Designing a minibinder against a DUF2384 domain protein from Dyella psychrodurans

The surface covered by the binder is a helical face of a DUF2384 domain-containing protein from Dyella psychrodurans. It mixes small residues, such as glycine and alanine, with larger hydrophobic ones and several charged side chains.

The target sequence, which may be a single domain of the protein, is: MHKQPSRFVDIAKDVAEVESLHERSRIKAFEWLETYAPSLAGAALLMCGGRDRAARWMCVKHRMLDGHSAYEALAQGELDQVWDLLIGAGKRT

The starting binder, a helical protein of 92 residues, is: SNEDYLRRIEKLAEKVKEAAKSPPSESALERLRKLMRQLMELMFEVEDDDELDEEEKRELKKELREVFKRLAIVYREVMARLERRRARRRRR

Predicted structure:
Amino acid sequence: MHKQPSRFVDIAKDVAEVESLHERSRIKAFEWLETYAPSLAGAALLMCGGRDRAARWMCVKHRMLDGHSAYEALAQGELDQVWDLLIGAGKRT
Amino acid sequence: SNEDYLRRIEKLAEKVKEAAKSPPSESALERLRKLMRQLMELMFEVEDDDELDEEEKRELKKELREVFKRLAIVYREVMARLERRRARRRRR
């Protein structure tokens, strides 16, 4: 004797699972960054003030990076541009 | 002058080394954040200084990036040690 859950219960579970996987992927990527580029990871921690925020920041698209994330810019060899963004040579305006 | 900037960069580097020796604490993190702001301000001054030629600016920015890289490593280490202390305090 059991009720079938509503379709919205299943939808909510599926969405929550995807969000959890996405968050774990960001955290895993940041752990890799800490291993292979510890100064960049430290700079992201400094700027964002927290590990979860830094992990998310690395994935955010930036106009100063031509619409790429920091990870995408690094993959294209644009190391100095990512550093300039992190150091705050970025705009205040 | 270029020599004045190098002296200021060296003082910041010394402060980063001193912070690395401090016990982990919230005040140690705040000092590191203040050093970050000073590095950012100095980078801005170098970029905006019309008395410097492009080669001088490039070399000064390179020195500032190296200090920032060390600051970032120290910050991560202090954060990690502080997080371990907090985790131990949550136990009864």

All structures and binding effects here are model predictions, and experiments might show something different. Each round mutates the parent, meaning the best binder so far, and is compared with it. The first parent has no reliably predicted position on the target.

Round 1 evaluates Y75->R, which is predicted to hurt binding. An aromatic ring on the binder's third helix gives way to a flexible, positive side chain. Neither version settles into a definite pose, so contacts cannot explain the loss, and Y75 stays.

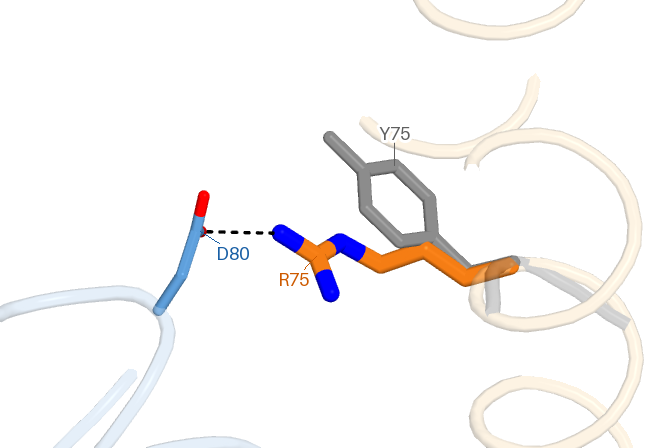
Y75->R near target D80, with the old binder laid onto the new pose, showing the old side chain in gray, the new in orange and the target in blue. Each close-up shows one of several predicted models, with close polar atoms joined by dashes; the description keeps to bonds found in a majority of the models.

In round 2, R76->F is compared with the parent, and the computed outcome is positive for binding. A defined pose appears, with the new third-helix ring resting against target E34, P38, G42 and L45. Glycine has no side chain, so it probably leaves a shallow hollow between the proline and leucine that suits a flat, nonpolar ring. This becomes the parent.

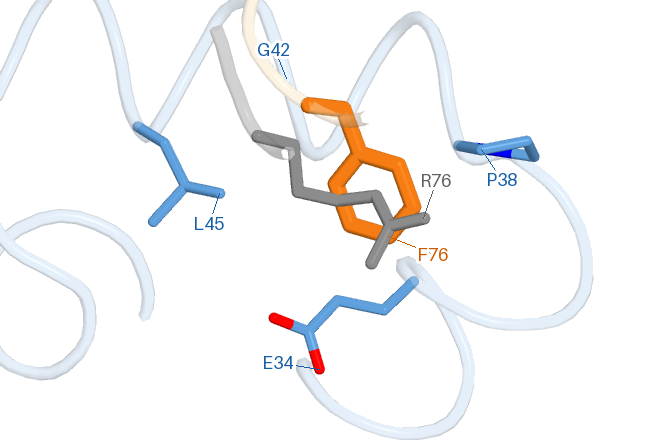
R76->F with target E34, P38, G42 and L45.

Round 3's prediction places L39->I far below the parent. Binder L39, on the second helix, has no consistent contact with the target, yet the variant loses its defined pose. Isoleucine branches closer to the backbone and may disturb the binder's own helix packing, though the contacts cannot confirm this. The mutation is dropped.

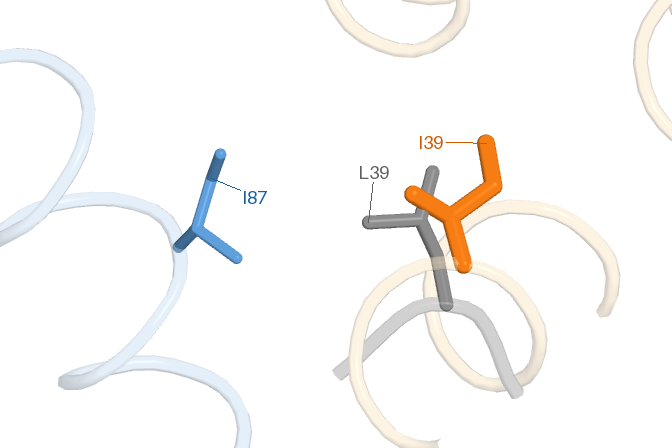
L39->I with target I87.

Round 4 tests K69->Q, which is expected to help binding. On the third helix, the lysine lies against target W83, whereas the glutamine only grazes target P38 and S39. The binder shifts: its R37 and M40 gain target L46, and its F44 gains target I87. Meanwhile binder M40 leaves target G90, binder F68 leaves target L86, and binder R65 loses a salt bridge to target D84. The benefit probably comes from this reseating, and Q69 is carried forward.

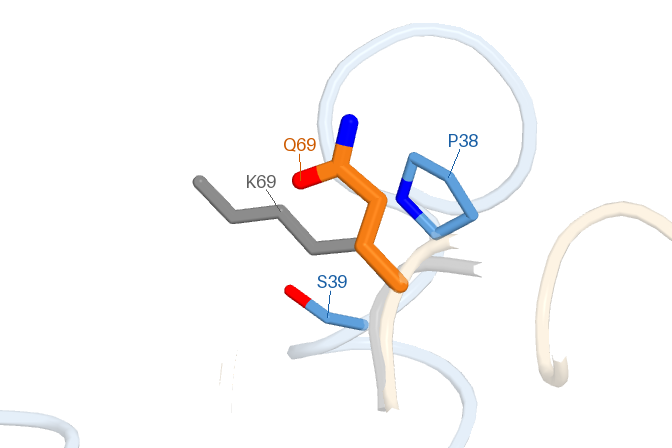
K69->Q with target P38 and S39, the old binder laid onto the new pose.

For R33->E in round 5, the computed effect on binding is positive. The second-helix arginine only brushes target L46, while the glutamate rests against it, and binder M40 moves from target L46 to M47. No new salt bridge appears, so better packing is a plausible explanation. E33 joins the parent.

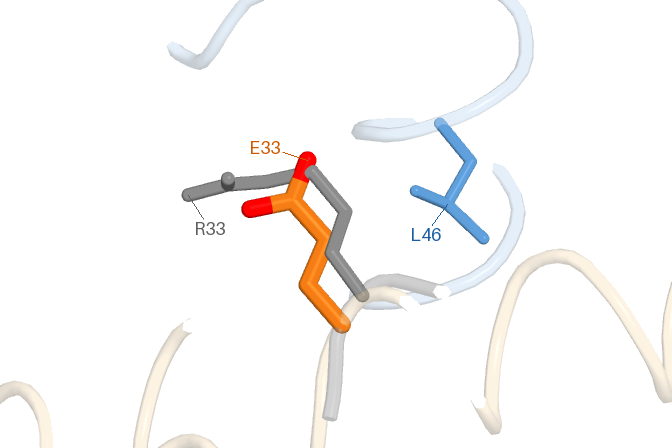
R33->E with target L46.

In round 6, modelling places F68->M + F76->I + E83->I far below the parent. All sit on the third helix. Binder F68 spans target S39, G42, A43, L46 and W83, but the methionine merely grazes target I87. Binder I76 keeps most of the ring's neighbors but misses target P38, and removing binder E83 breaks a salt bridge with target R51. The pose also shifts. No single mutation can be blamed, and the set is discarded.

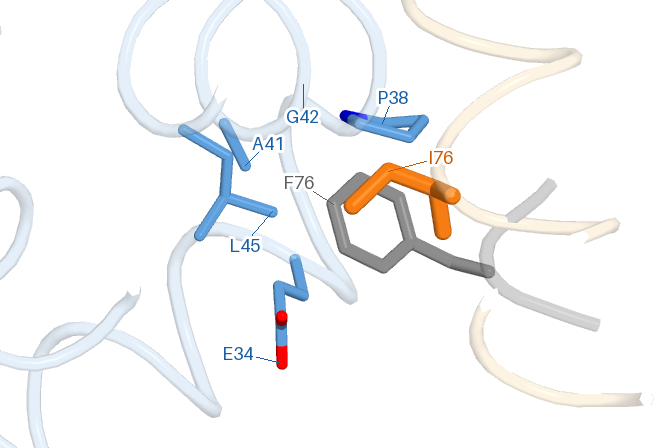
F76->I with target E34, P38, A41, G42 and L45.

Round 7 evaluates F44->Y + R65->I + A72->F, which is predicted to hurt binding badly. In the parent, F44 lies on target M47, I87 and G90, R65 pairs with target D80 and leans on target W83, and A72 touches target P38. The variant has no dependable pose. An added hydroxyl, a lost charge or a bulky ring in place of a methyl could each be responsible. The parent stands.

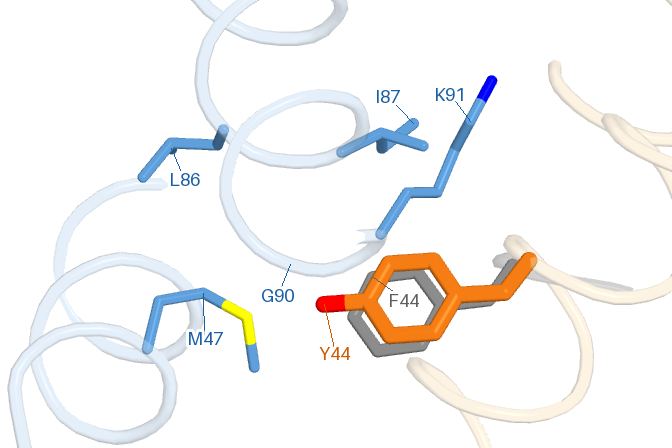
F44->Y with target M47, L86, I87, G90 and K91, the variant laid onto the earlier design's pose.

With R37->Q + F68->M + A72->F in round 8, the computed outcome is strongly negative. The pose again becomes uncertain, so the contact of binder R37 with target L46 and the broad footprint of binder F68 can no longer be traced. A72->F is shared with round 7, which suggests crowding near target P38, but it is never tested alone. Nothing is kept.

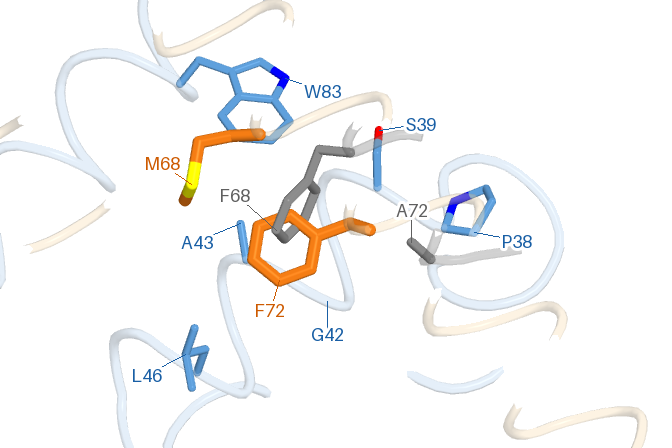
A72->F and F68->M with target P38, S39, G42, A43, L46 and W83.

Round 9 puts F76->W far below the parent in predicted binding. Tryptophan adds a hydrogen bond to target E34 but loses target A41 and L45. The binder moves, pulling its M36, R37 and M40 off target G42, L46 and A43 respectively. The larger ring seems to fit the hollow poorly, and a hydrogen bond does not compensate. F76 stays.

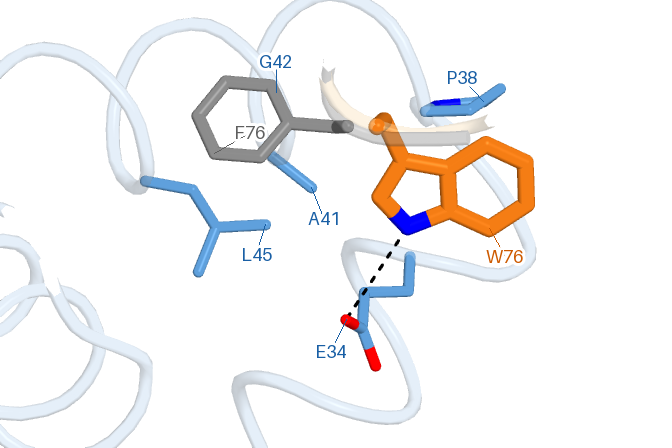
F76->W with target E34, P38, A41, G42 and L45, the old binder laid onto the new pose.

Round 10 tests F44->I + D53->S + R65->K, which is expected to help binding. On the second helix, I44 keeps target G90 and trades target M47 and I87 for K91, while binder M40 also leaves target M47. Binder position 53, in a loop, makes no lasting contact either way. Binder K65 still lies on target W83 but lacks arginine's salt bridge to target D80. These contacts do not explain the gain or single out its source. All three mutations enter the parent.

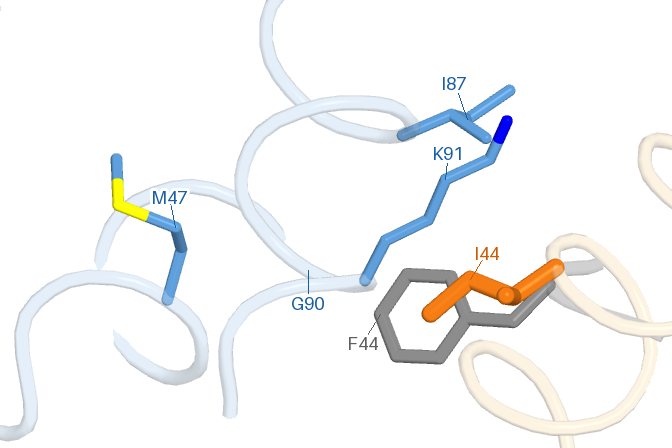
F44->I with target M47, I87, G90 and K91.

The computed outcome of K65->N in round 11 is sharply negative. Lysine's long carbon chain rests on target W83, whereas the short asparagine only skims target S39. Binder Y75 gains target L45, but binder I44, E47 and D48 lose target G90, I87 and K91 respectively. Arginine and lysine both cover the tryptophan, so length and perhaps positive charge appear to matter here. K65 stays.

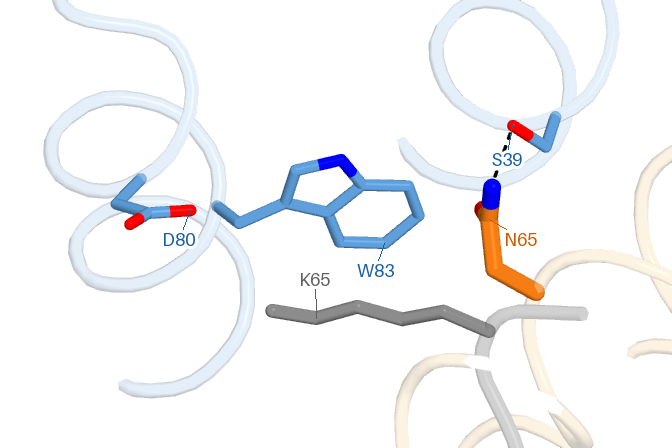
K65->N with target S39, D80 and W83.

In round 12, the prediction places K61->S level with the parent. This third-helix lysine has only glancing contact with target D84 and I87, and serine has no persistent contact at all. There is apparently little to lose here, and the parent is unchanged.

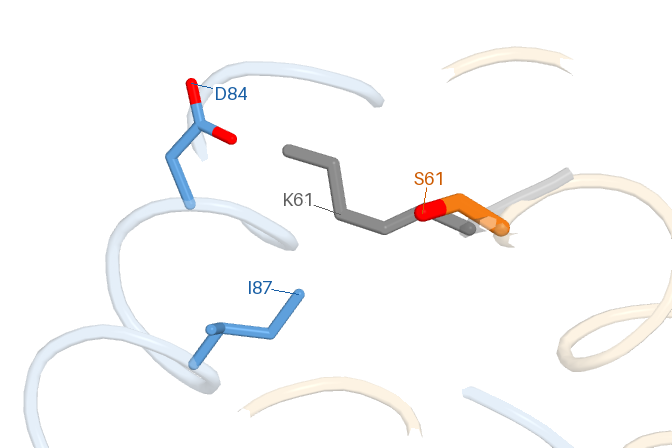
K61->S with target D84 and I87.

Round 13 evaluates F68->V, which is predicted neither to help nor to hurt binding appreciably. Valine gives up the ring's broad footprint and touches target I87 instead. The binder repositions, with its M36 and M40 reaching target M47 as they leave target G42 and A43. This repacking may offset the loss, and it cautions against blaming rounds 6 and 8 simply on removal of this ring. The parent keeps F68.

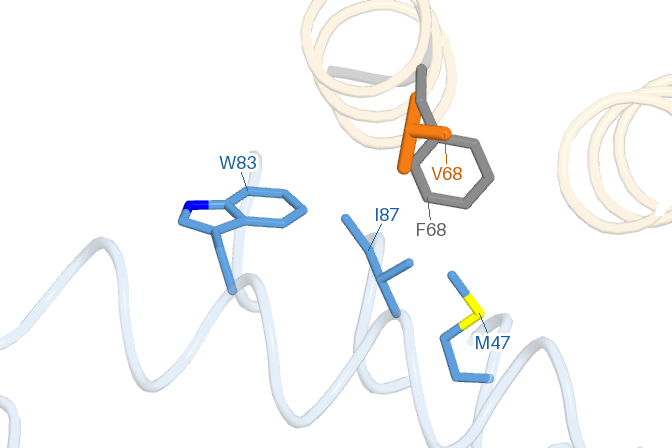
F68->V with target M47, W83 and I87, the old binder laid onto the new pose.

For D48->Y in round 14, the computed outcome is essentially flat. The second-helix aspartate both touches target K91 and forms a salt bridge with it, while tyrosine keeps only the packing. The charge pair may be worth little, as is common when water competes for the charges. D48 is retained.

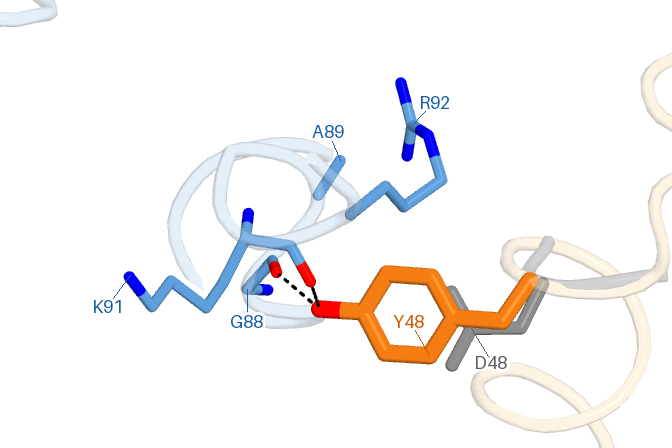
D48->Y with target G88, A89, K91 and R92.

Round 15's modelling places F76->K far below the parent. The ring's contacts with target E34, P38, A41, G42 and L45 disappear along with any clear pose. As with the original arginine, a flexible positive side chain seems unable to anchor this largely nonpolar patch, despite the nearby glutamate. The mutation is dropped.

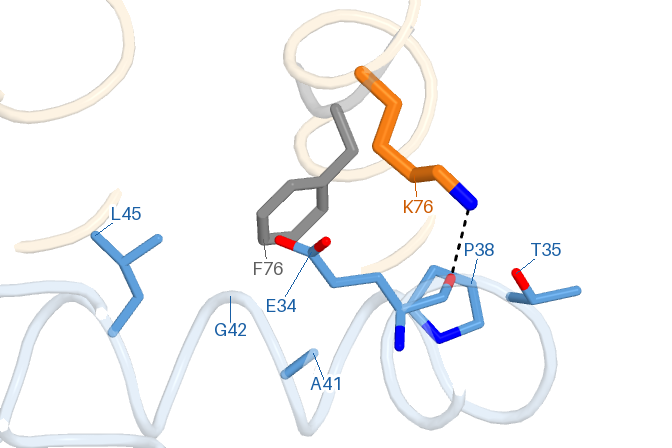
F76->K with target E34, T35, P38, A41, G42 and L45.

Round 16 tests F68->W, which is expected to hurt binding severely. Tryptophan keeps all of phenylalanine's neighbors and adds a hydrogen bond to the backbone of target S39. Elsewhere, binder M43 gains target I87, but binder M36 loses target L46 and binder D48 loses target K91. The local contacts do not explain the drop, but since valine is tolerated, extra bulk may be prying the second helix away. F68 stays.

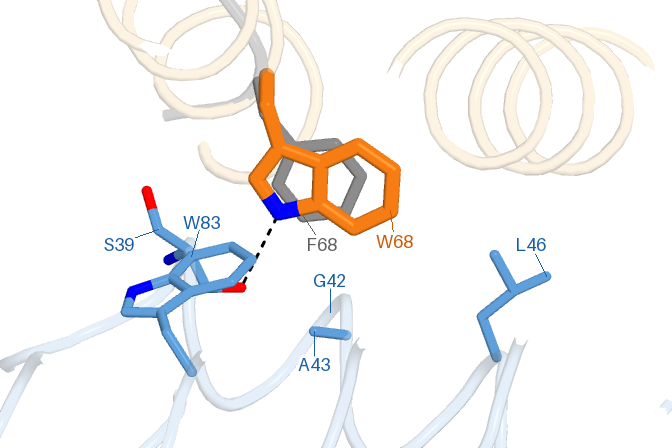
F68->W with target S39, G42, A43, L46 and W83.

In round 17, M36->N + I73->L + A80->K has a positive computed effect on binding. Binder N36 keeps target L46 but gives up target G42, and binder L73 adds target S39 to P38. Binder K80 forms a salt bridge with target E34 where alanine had no lasting contact, although it also approaches the like charge of target R51. The pose shifts, moving binder M40 from target A43 to G90 and K91, and binder M43 from target W83 to I87, while binder R37 leaves target L46. The credit cannot be divided, and all three mutations are kept.

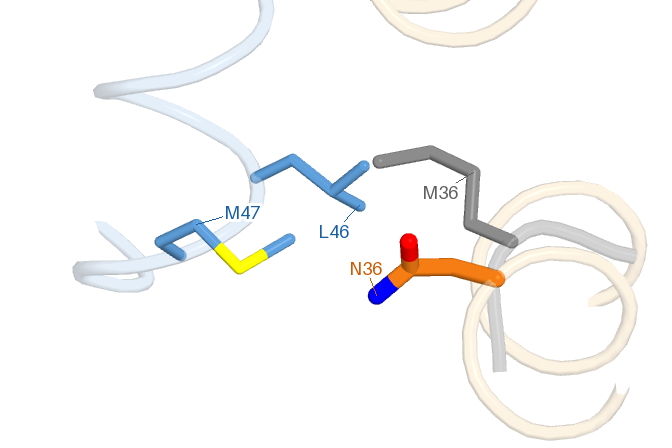
M36->N with target L46 and M47, the old binder laid onto the new pose.

This last parent is the best design overall, with a confidently modelled interface and far better predicted binding than the start. It carries R33->E + M36->N + F44->I + D53->S + R65->K + K69->Q + I73->L + R76->F + A80->K.

Its sequence is: SNEDYLRRIEKLAEKVKEAAKSPPSESALERLEKLNRQLMELMIEVEDDDELSEEEKRELKKELKEVFQRLALVYFEVMKRLERRRARRRRR

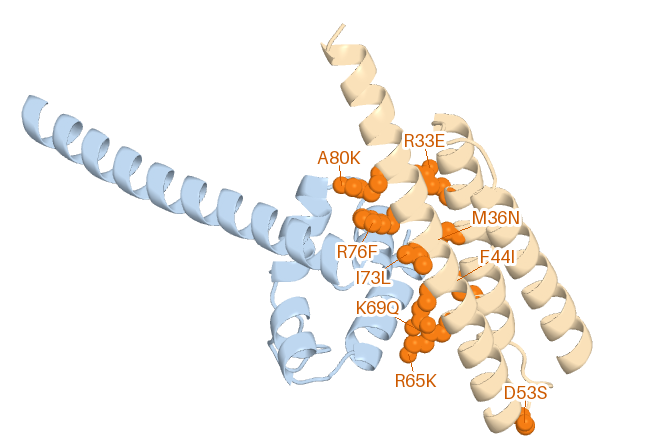
The final complex, with the target in pale blue, the binder in pale orange and side chains that differ from the start as orange spheres.

The predictions favor a binder that lays two helices across this face. On its third helix, the clearest preference is for phenylalanine at 76, finally resting on target E34, P38 and A41, and for a long positive side chain at 65, where lysine ends up covering target W83 and I87 and pairing with target D80 and D84. Between them, binder F68, Q69 and A72 gather around target W83, binder L73 meets target P38 and S39, and binder Y75 covers target L45 and L46. Position 68 accepts phenylalanine or the smaller valine, and neutral glutamine is preferred to lysine at 69.

On the binder's second helix, hydrophobic M40, M43 and I44 cover target I87, G90 and K91. Charge pairs border the interface, joining binder E47 to target K91, binder K80 to target E34 and binder E83 to target R51, though none is tested alone.

The predictions disfavor tryptophan at binder positions 68 and 76 even when it adds a hydrogen bond, as well as a positive side chain at 76, short asparagine at 65 and isoleucine at 39. More tentatively, they argue against arginine at 75 and for keeping position 72 small.